Q: An arginine on a target helix meets both the framework and CDR3 of this nanobody. The target is a probable ECF sigma factor from Lentisphaera.

Target sequence: MSQNTRYTLLKKLQNDSSEKNWEEFVQYYSPYIFVIIRRFNVGAHDSEELLQDVLVKIWKNISKFDAQKYECRFRTWLGVMIRNTVFNFFKSKASRNSRSNVNYDDIIGKLELMTEAEVNIISEREWKNHIAKLAWEKLKASFSEQTQKVFEESIKSDISNAELATKFAISESSVRVFKMRVRKAMHKEIIRLNSELET

Starting nanobody: QVQLAETGGGLVQPGGARTLSCAASESVSKFDYLGWYRQAPGKPRELVAEINWFGSRIYGDSLKGRFTISRDNAANTVNLQMNNLAPEDTALYYCNALRSDPSRAGEYWGQGTQVTVSS

Here is the predicted structure of the unmutated complex.
């Protein structure tokens, strides 16, 4: 693979805002953006609407992003944009719902005072989860159904290798081998995805 | 269609403990996020605890020392252990399950179970 001719998804979109590049960006980033919006206390219904608002803002402003000029990663830039969008959403909701039994002042105040560093912590935590999920969805068909189920059970519950071995009627050493094979492949794919998405 | 059913609510004395359970009509392993939210009177719904895709847990700001979320794949439940309960924990507690793909209908809520902490 040539490193000099390879543009990340972000760079491709900045250089060429074609429908194809935009659709690829939306495909990879929308689930991540949706989760970040929810971390700022937005319910899922409103989160879908706010996702569209954020995507429009990215479309309008992506050419202005410069990591060196702003001394931050794209995800921090995006996280701040999302936090500002959510802040304005709650301010508008509070204004429209002055007769409501719901008080949004606490959420609004927390969002207003949230630092860029705090936004970055949330953004990076959720990015790690997002990339791992993308990697698994891409890789899982290359493993047997049993390996898939063993791995998925191992990450979704506090279950020991011994308990996994009993559940799947295999040896503990087989459980360790299955988990190691998946983790090794996942590590490679996560590195590849981060390089491609310029995270 | 996925159904979520909460149990375990009720009246609790201050300092008490309680476990909420959420039974799902589909395997809990199919969701990317499983969690508990709560809504107190006059406040918006807030995150209490959530297990993400990799099994990492997050908690609301002031809650993680007293509350623990877990999954039980054999019972097909998501559980919330609440300790040292105080009157400010009085709320309607909701189970939530989410697939994080917004192009699919992927979020589900239970009807909620009331926890009331009073002297």
């Amino acid at each position: 693979m040539s490193q000099n001719t390879r543009y990340t998804l972000l760079k491709k979109l900045q250089n060429d805002s074609s429908e194809k590049n935009w659709e690829e960006f939306v495909q990879y980033y929308s689930p991540y953006i949706f989760v970040i919006i929810r971390r700022f206390n937005v319910g899922a219904h409103d989160s879908e609407e706010l996702l569209q608002d954020v995507l429009v803002k990215i479309w309008k402003n992506i050419s202005k992003f410069d990591a060196q000029k702003y001394e931050c990663r794209f995800r921090t830039w995006l996280g701040v944009m999302i936090r500002n969008t959510v802040f304005n959403f709650f301010k508008s909701k509070a204004s429209r719902n002055s007769r409501s039994n719901v008080n949004y002042d606490d959420i609004i105040g927390k969002l207003e005072l949230m630092t860029e560093a705090e936004v970055n912590i949330i953004s990076e935590r959720e990015w790690k989860n997002h990339i791992a999920k993308l990697a698994w969805e891409k890789l899982k068909a290359s493993f047997s159904e049993q390996t898939q189920k063993v791995f998925e059970e191992s990450i979704k519950s506090d279950i020991s290798n011994a308990e996994l071995a009993t559940k799947f009627a295999i040896s503990e050493s087989s459980v360790r081998v299955f988990k190691m094979r998946v983790r090794k492949a996942m590590h490679k794919e996560i590195i590849r995805l981060n390089s491609e998405l310029e995270t | 269609q996925v159904q979520l059913a909460e149990t375990g609510g009720g009246l609790v004395q201050p300092g008490g403990a309680r476990t909420l359970s959420c039974a799902a009509s589909e395997s809990v392993s199919k969701f990317d996020y499983l969690g508990w939210y709560r809504q107190a009177p006059g406040k918006p719904r807030e995150l209490v605890a959530e297990i993400n895709w990799f099994g990492s847990r997050i908690y609301g700001d002031s809650l993680k020392g007293r509350f623990t979320i877990s999954r039980d794949n054999a019972a097909n439940t998501v559980n919330l252990q609440m300790n040292n309960l105080a009157p400010e924990d009085t709320a309607l507690y909701y189970c939530n399950a989410l697939r994080s793909d917004p192009s699919r209908a992927g979020e589900y809520w239970g009807q909620g179970t009331q926890v009331t902490v009073s002297s």

What surrounds that arginine?

A: Target R38 forms a salt bridge with binder E107 and hydrogen bonds with binder Y37 and N96. All structures and outcomes here are computed predictions, not measurements. Numbering runs sequentially along each chain rather than by an antibody scheme.

Q: Each round edits the best design so far, the parent. What do N96K and E107D do in CDR3?

A: Predicted affinity is far lower. Both original residues engage target R38, and the variant cannot be placed reliably. Lysine may be repelled by the arginine, but the edits are not separated here.

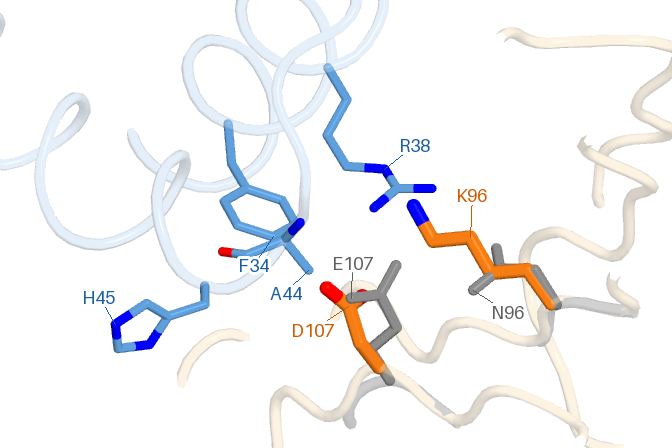
N96K and E107D overlaid on the parent's pose near target R38, with old side chains gray, new ones orange and target residues blue. Dashes in these pictures mark polar contacts in a single prediction; the text follows the consensus of the predictions, so the two can differ.

Q: What about E107G alone?

A: It is predicted to diminish binding. Glycine gives up the salt bridge to target R38 and the packing against target A44, which probably explains the loss.

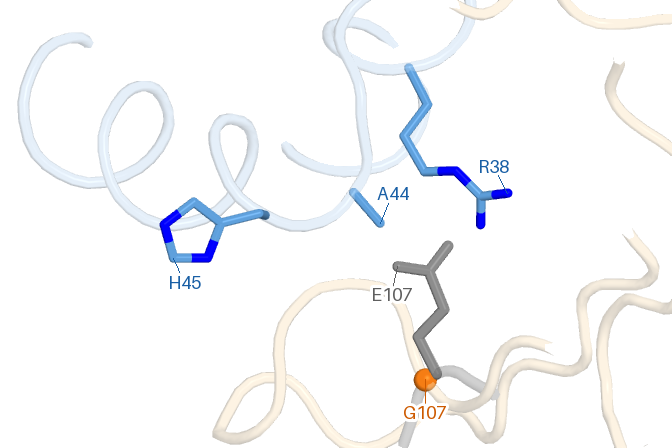
E107G beside target R38, A44 and H45.

Q: And E107V?

A: That is a large predicted loss. Valine rests against target F34 and A44 but cannot pair with R38. Binder E50 picks up a bridge to that arginine, apparently without compensating. The contacts don't explain why valine fares worse than glycine.

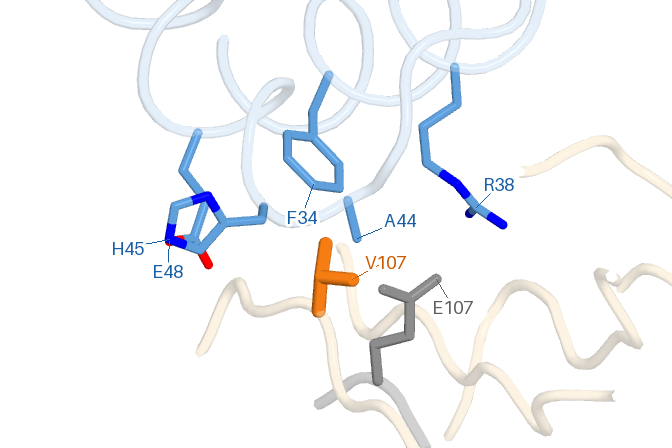
E107V near target F34, R38 and A44.

Q: How does N52L in CDR2 fare?

A: Predicted affinity is about the same, so the parent stays. Leucine still lies against target N129 but loses asparagine's hydrogen bond to it. A new bond from the backbone of binder F54 to N129 may offset that.

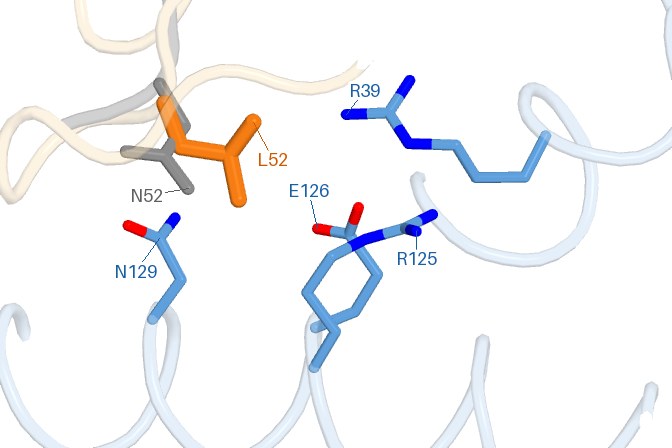
N52L near target R125, E126 and N129.

Q: What happens with S29K in CDR1 plus F54G in CDR2?

A: The modelled interaction is essentially unchanged, and neither edit is kept. Serine only grazes target K156, whereas lysine packs against it and bridges to target E153, though close to the like-charged K167. Glycine trades packing on target A132 and I155 for a backbone hydrogen bond to N129. Gains and losses may cancel.

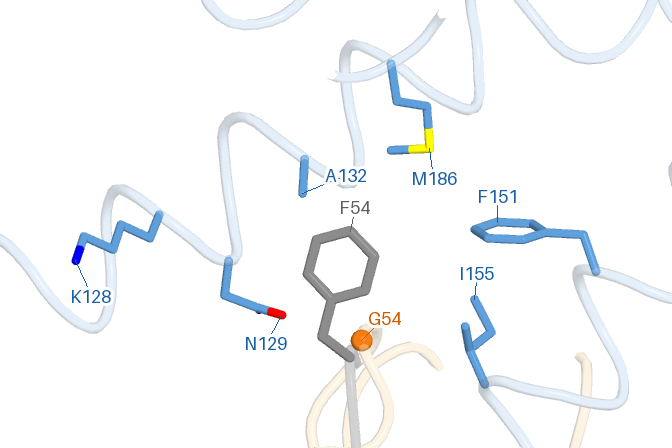
F54G near target N129, A132 and I155.

Q: And Y33I in CDR1 with W53D in CDR2?

A: The pair is computed to be strongly unfavorable, and no dependable pose emerges. In the parent, Y33 touches target V35, while W53 lies against target K133, W136 and I155. A small, charged aspartate plausibly suits that largely nonpolar patch poorly, though either edit could be responsible.

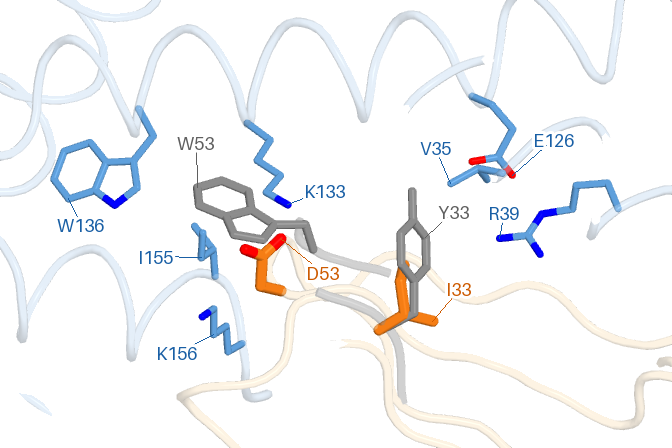
Y33I and W53D overlaid on the parent's pose near target V35, K133, W136 and I155.

Q: What comes of A105I with E107D in CDR3?

A: Predicted affinity is higher, and this becomes the parent. Alanine has no lasting contact, but isoleucine reaches target F34. Aspartate keeps the bridge to target R38 and also touches F34. Elsewhere, binder E50 bridges to R38 and binder W109 meets target A44. Covering the aromatic ring while preserving the charge pair probably helps, but neither edit earns sole credit.

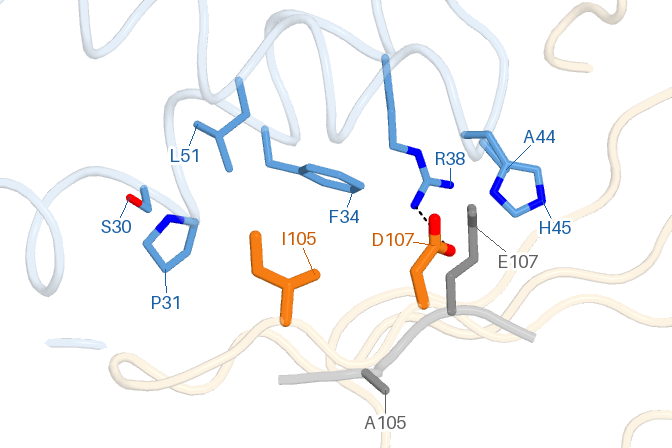
A105I and E107D near target P31, F34 and R38.

Q: From that parent, what does D107W do?

A: The modelled interaction gets much weaker. Tryptophan spreads over target F34, R38, G43, A44 and S47, but the salt bridge is gone. Broader contact seems a poor substitute for a complementary charge here.

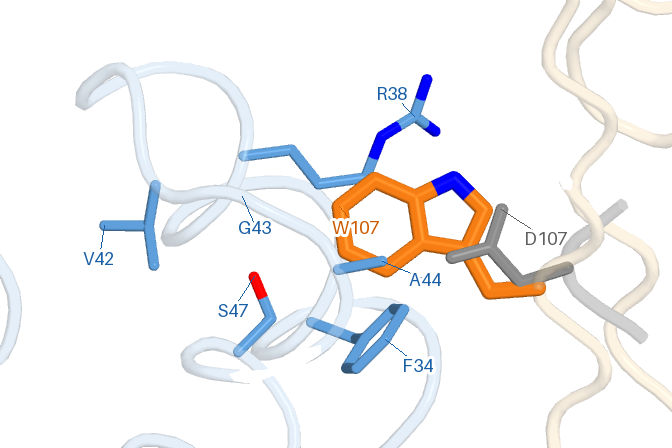
D107W near target F34, R38, A44 and S47.

Q: And D107S?

A: It gives a predicted loss. Serine only brushes target F34, R38 and A44, where aspartate supplies packing and a salt bridge. Together with glycine, valine and tryptophan, it suggests that this position needs an acid.

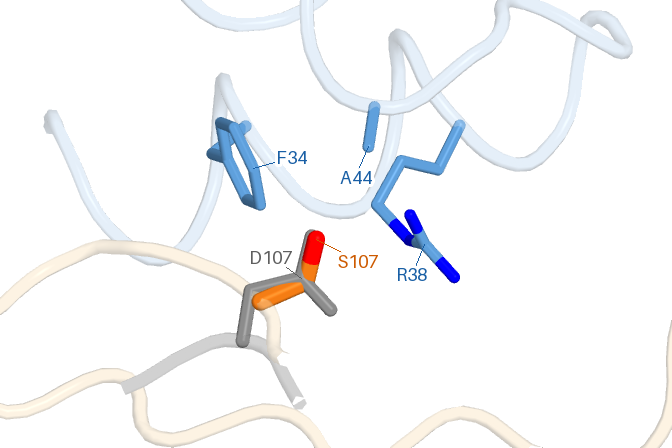
D107S beside target F34, R38 and A44.

Q: What is the effect of R57I in CDR2?

A: It is computed to be neutral and is not carried forward. Neither side chain holds a steady contact with the target. Elsewhere, binder Y33 gains a hydrogen bond to target N129, while binder E50 loses its bridge to target R38.

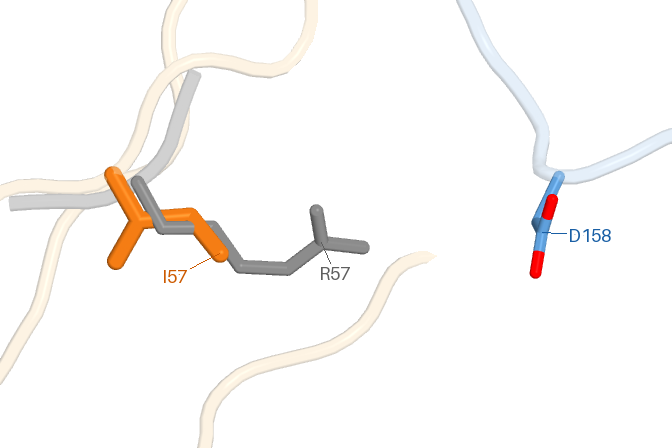
R57I with target D158.

Q: How about S103G in CDR3?

A: It is predicted to boost binding and joins the parent. Serine makes no stable contact, and glycine merely skims target Q27. However, binder P102 now meets target L134, and binder I105 reaches target P31. Glycine's flexible backbone may let its neighbors settle closer.

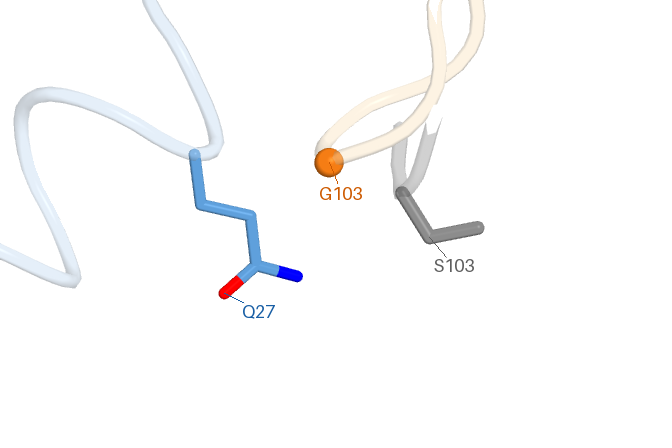
S103G with target Q27.

Q: What do D32E in CDR1 and N96R in CDR3 do together?

A: Predicted affinity is much lower. The longer acid leaves its salt bridge with target K133 and hydrogen bonds to target N129 instead. Arginine replaces a hydrogen bond to target R38 with a nearby positive charge. Repulsion would fit the N96K round too, but neither round isolates position 96.

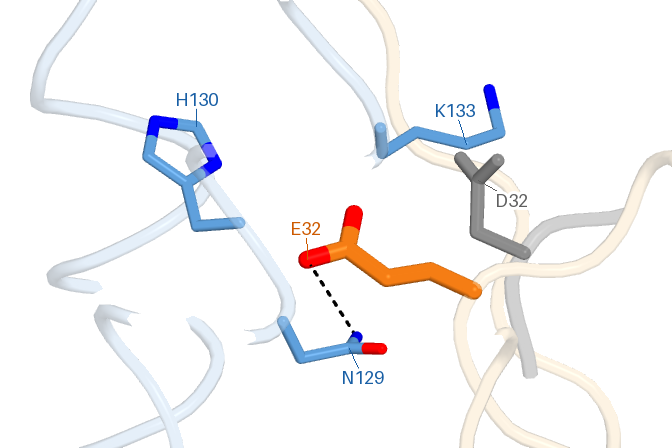
D32E near target N129, H130 and K133.

Q: And F54L in CDR2?

A: The modelled interaction gets stronger, so the edit is kept. Like phenylalanine, leucine sits against target N129 and A132, but it adds packing on K128 and a backbone hydrogen bond to N129. The backbones of binder K30 and D32 also bond to target K133 and N129, respectively, although binder E50 and P102 let go of target R38 and L134. A smaller hydrophobic side chain may let the loops approach this helix more closely.

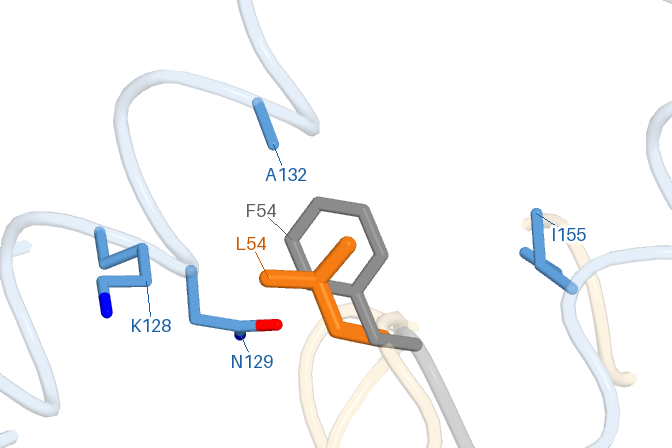
F54L near target K128, N129 and A132.

Q: What about W53V in CDR2 with I105M in CDR3?

A: The combination is computed to be unfavorable. Tryptophan reaches target W136, F151, I155 and M186, whereas valine touches only N129 and K133. Methionine keeps target P31 and F34 and adds S30 and L51, but the pose shifts and the new CDR1 backbone bonds disappear. Emptying the hydrophobic pocket is a plausible cause, though methionine may contribute.

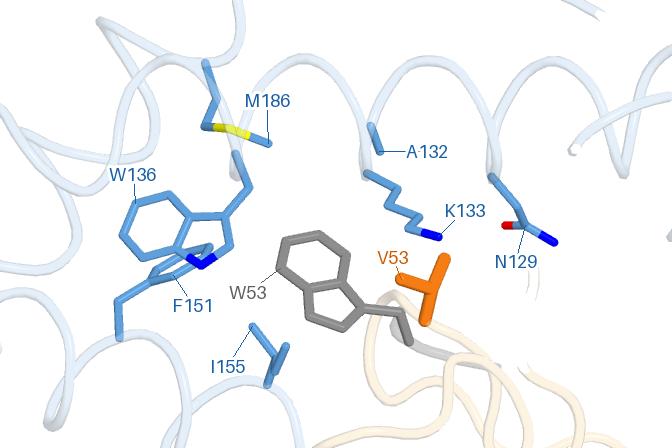
W53V near target K133, W136, F151, I155 and M186.

Q: And W53Y with D107E?

A: They are predicted to diminish binding, so the parent stands. Tyrosine keeps target K133 and W136 and adds a hydrogen bond to E137, but loses A132, F151, I155 and M186. The CDR1 backbone bonds go as well. Glutamate retains aspartate's contacts with target F34 and R38, which points toward the tyrosine without proving it responsible.

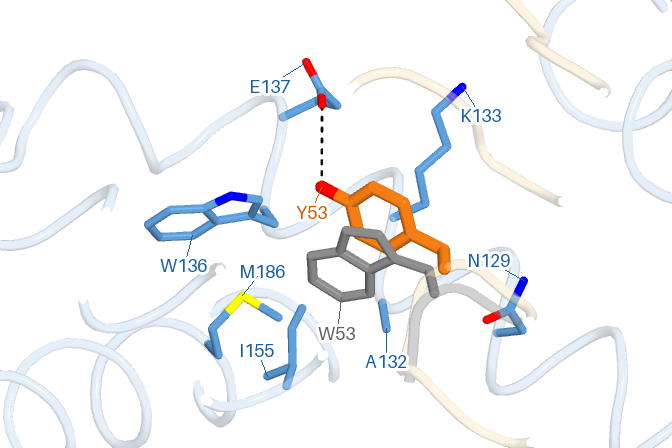
W53Y near target K133, W136, E137 and I155.

Q: Which design comes out best overall?

A: The one carrying F54L, S103G, A105I and E107D. Its predicted affinity is far higher than the starting nanobody's, and its interface is modelled with confidence.

Final sequence: QVQLAETGGGLVQPGGARTLSCAASESVSKFDYLGWYRQAPGKPRELVAEINWLGSRIYGDSLKGRFTISRDNAANTVNLQMNNLAPEDTALYYCNALRSDPGRIGDYWGQGTQVTVSS

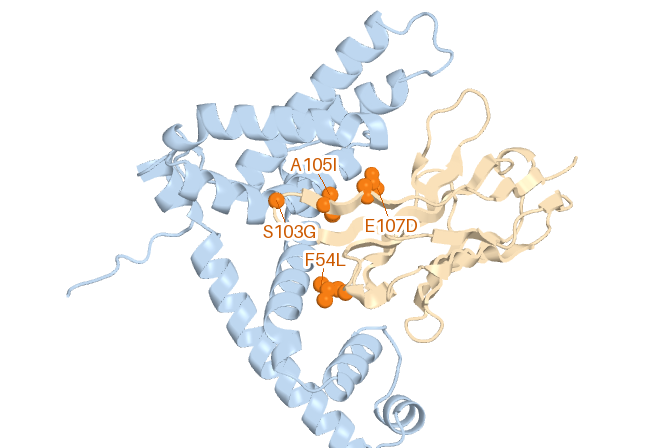
The final complex, with the target pale blue, the binder pale orange and side chains that differ from the start as orange spheres.

Q: What does this target want from a binder?

A: Around target R38, the predictions favor an acid at binder position 107, with the neutral hydrogen bonding of N96 nearby. On target P31 and F34, they favor hydrophobic cover such as binder I105, with glycine at 103.

In CDR2, they favor tryptophan at 53 for the pocket of target W136, F151, I155 and M186, and leucine over phenylalanine at 54, with both backbones bonding to target N129. The best model also keeps binder Y33 against target V35, E126 and N129, and pairs binder D32, E50 and D61 with target K133, R39 and K110, respectively, though no round tests these alone.

The clearest thing to avoid is an uncharged residue at binder 107, whatever its size. Less certainly, because the evidence comes from paired edits, the predictions also disfavor a positive charge at 96 and a smaller side chain at 53.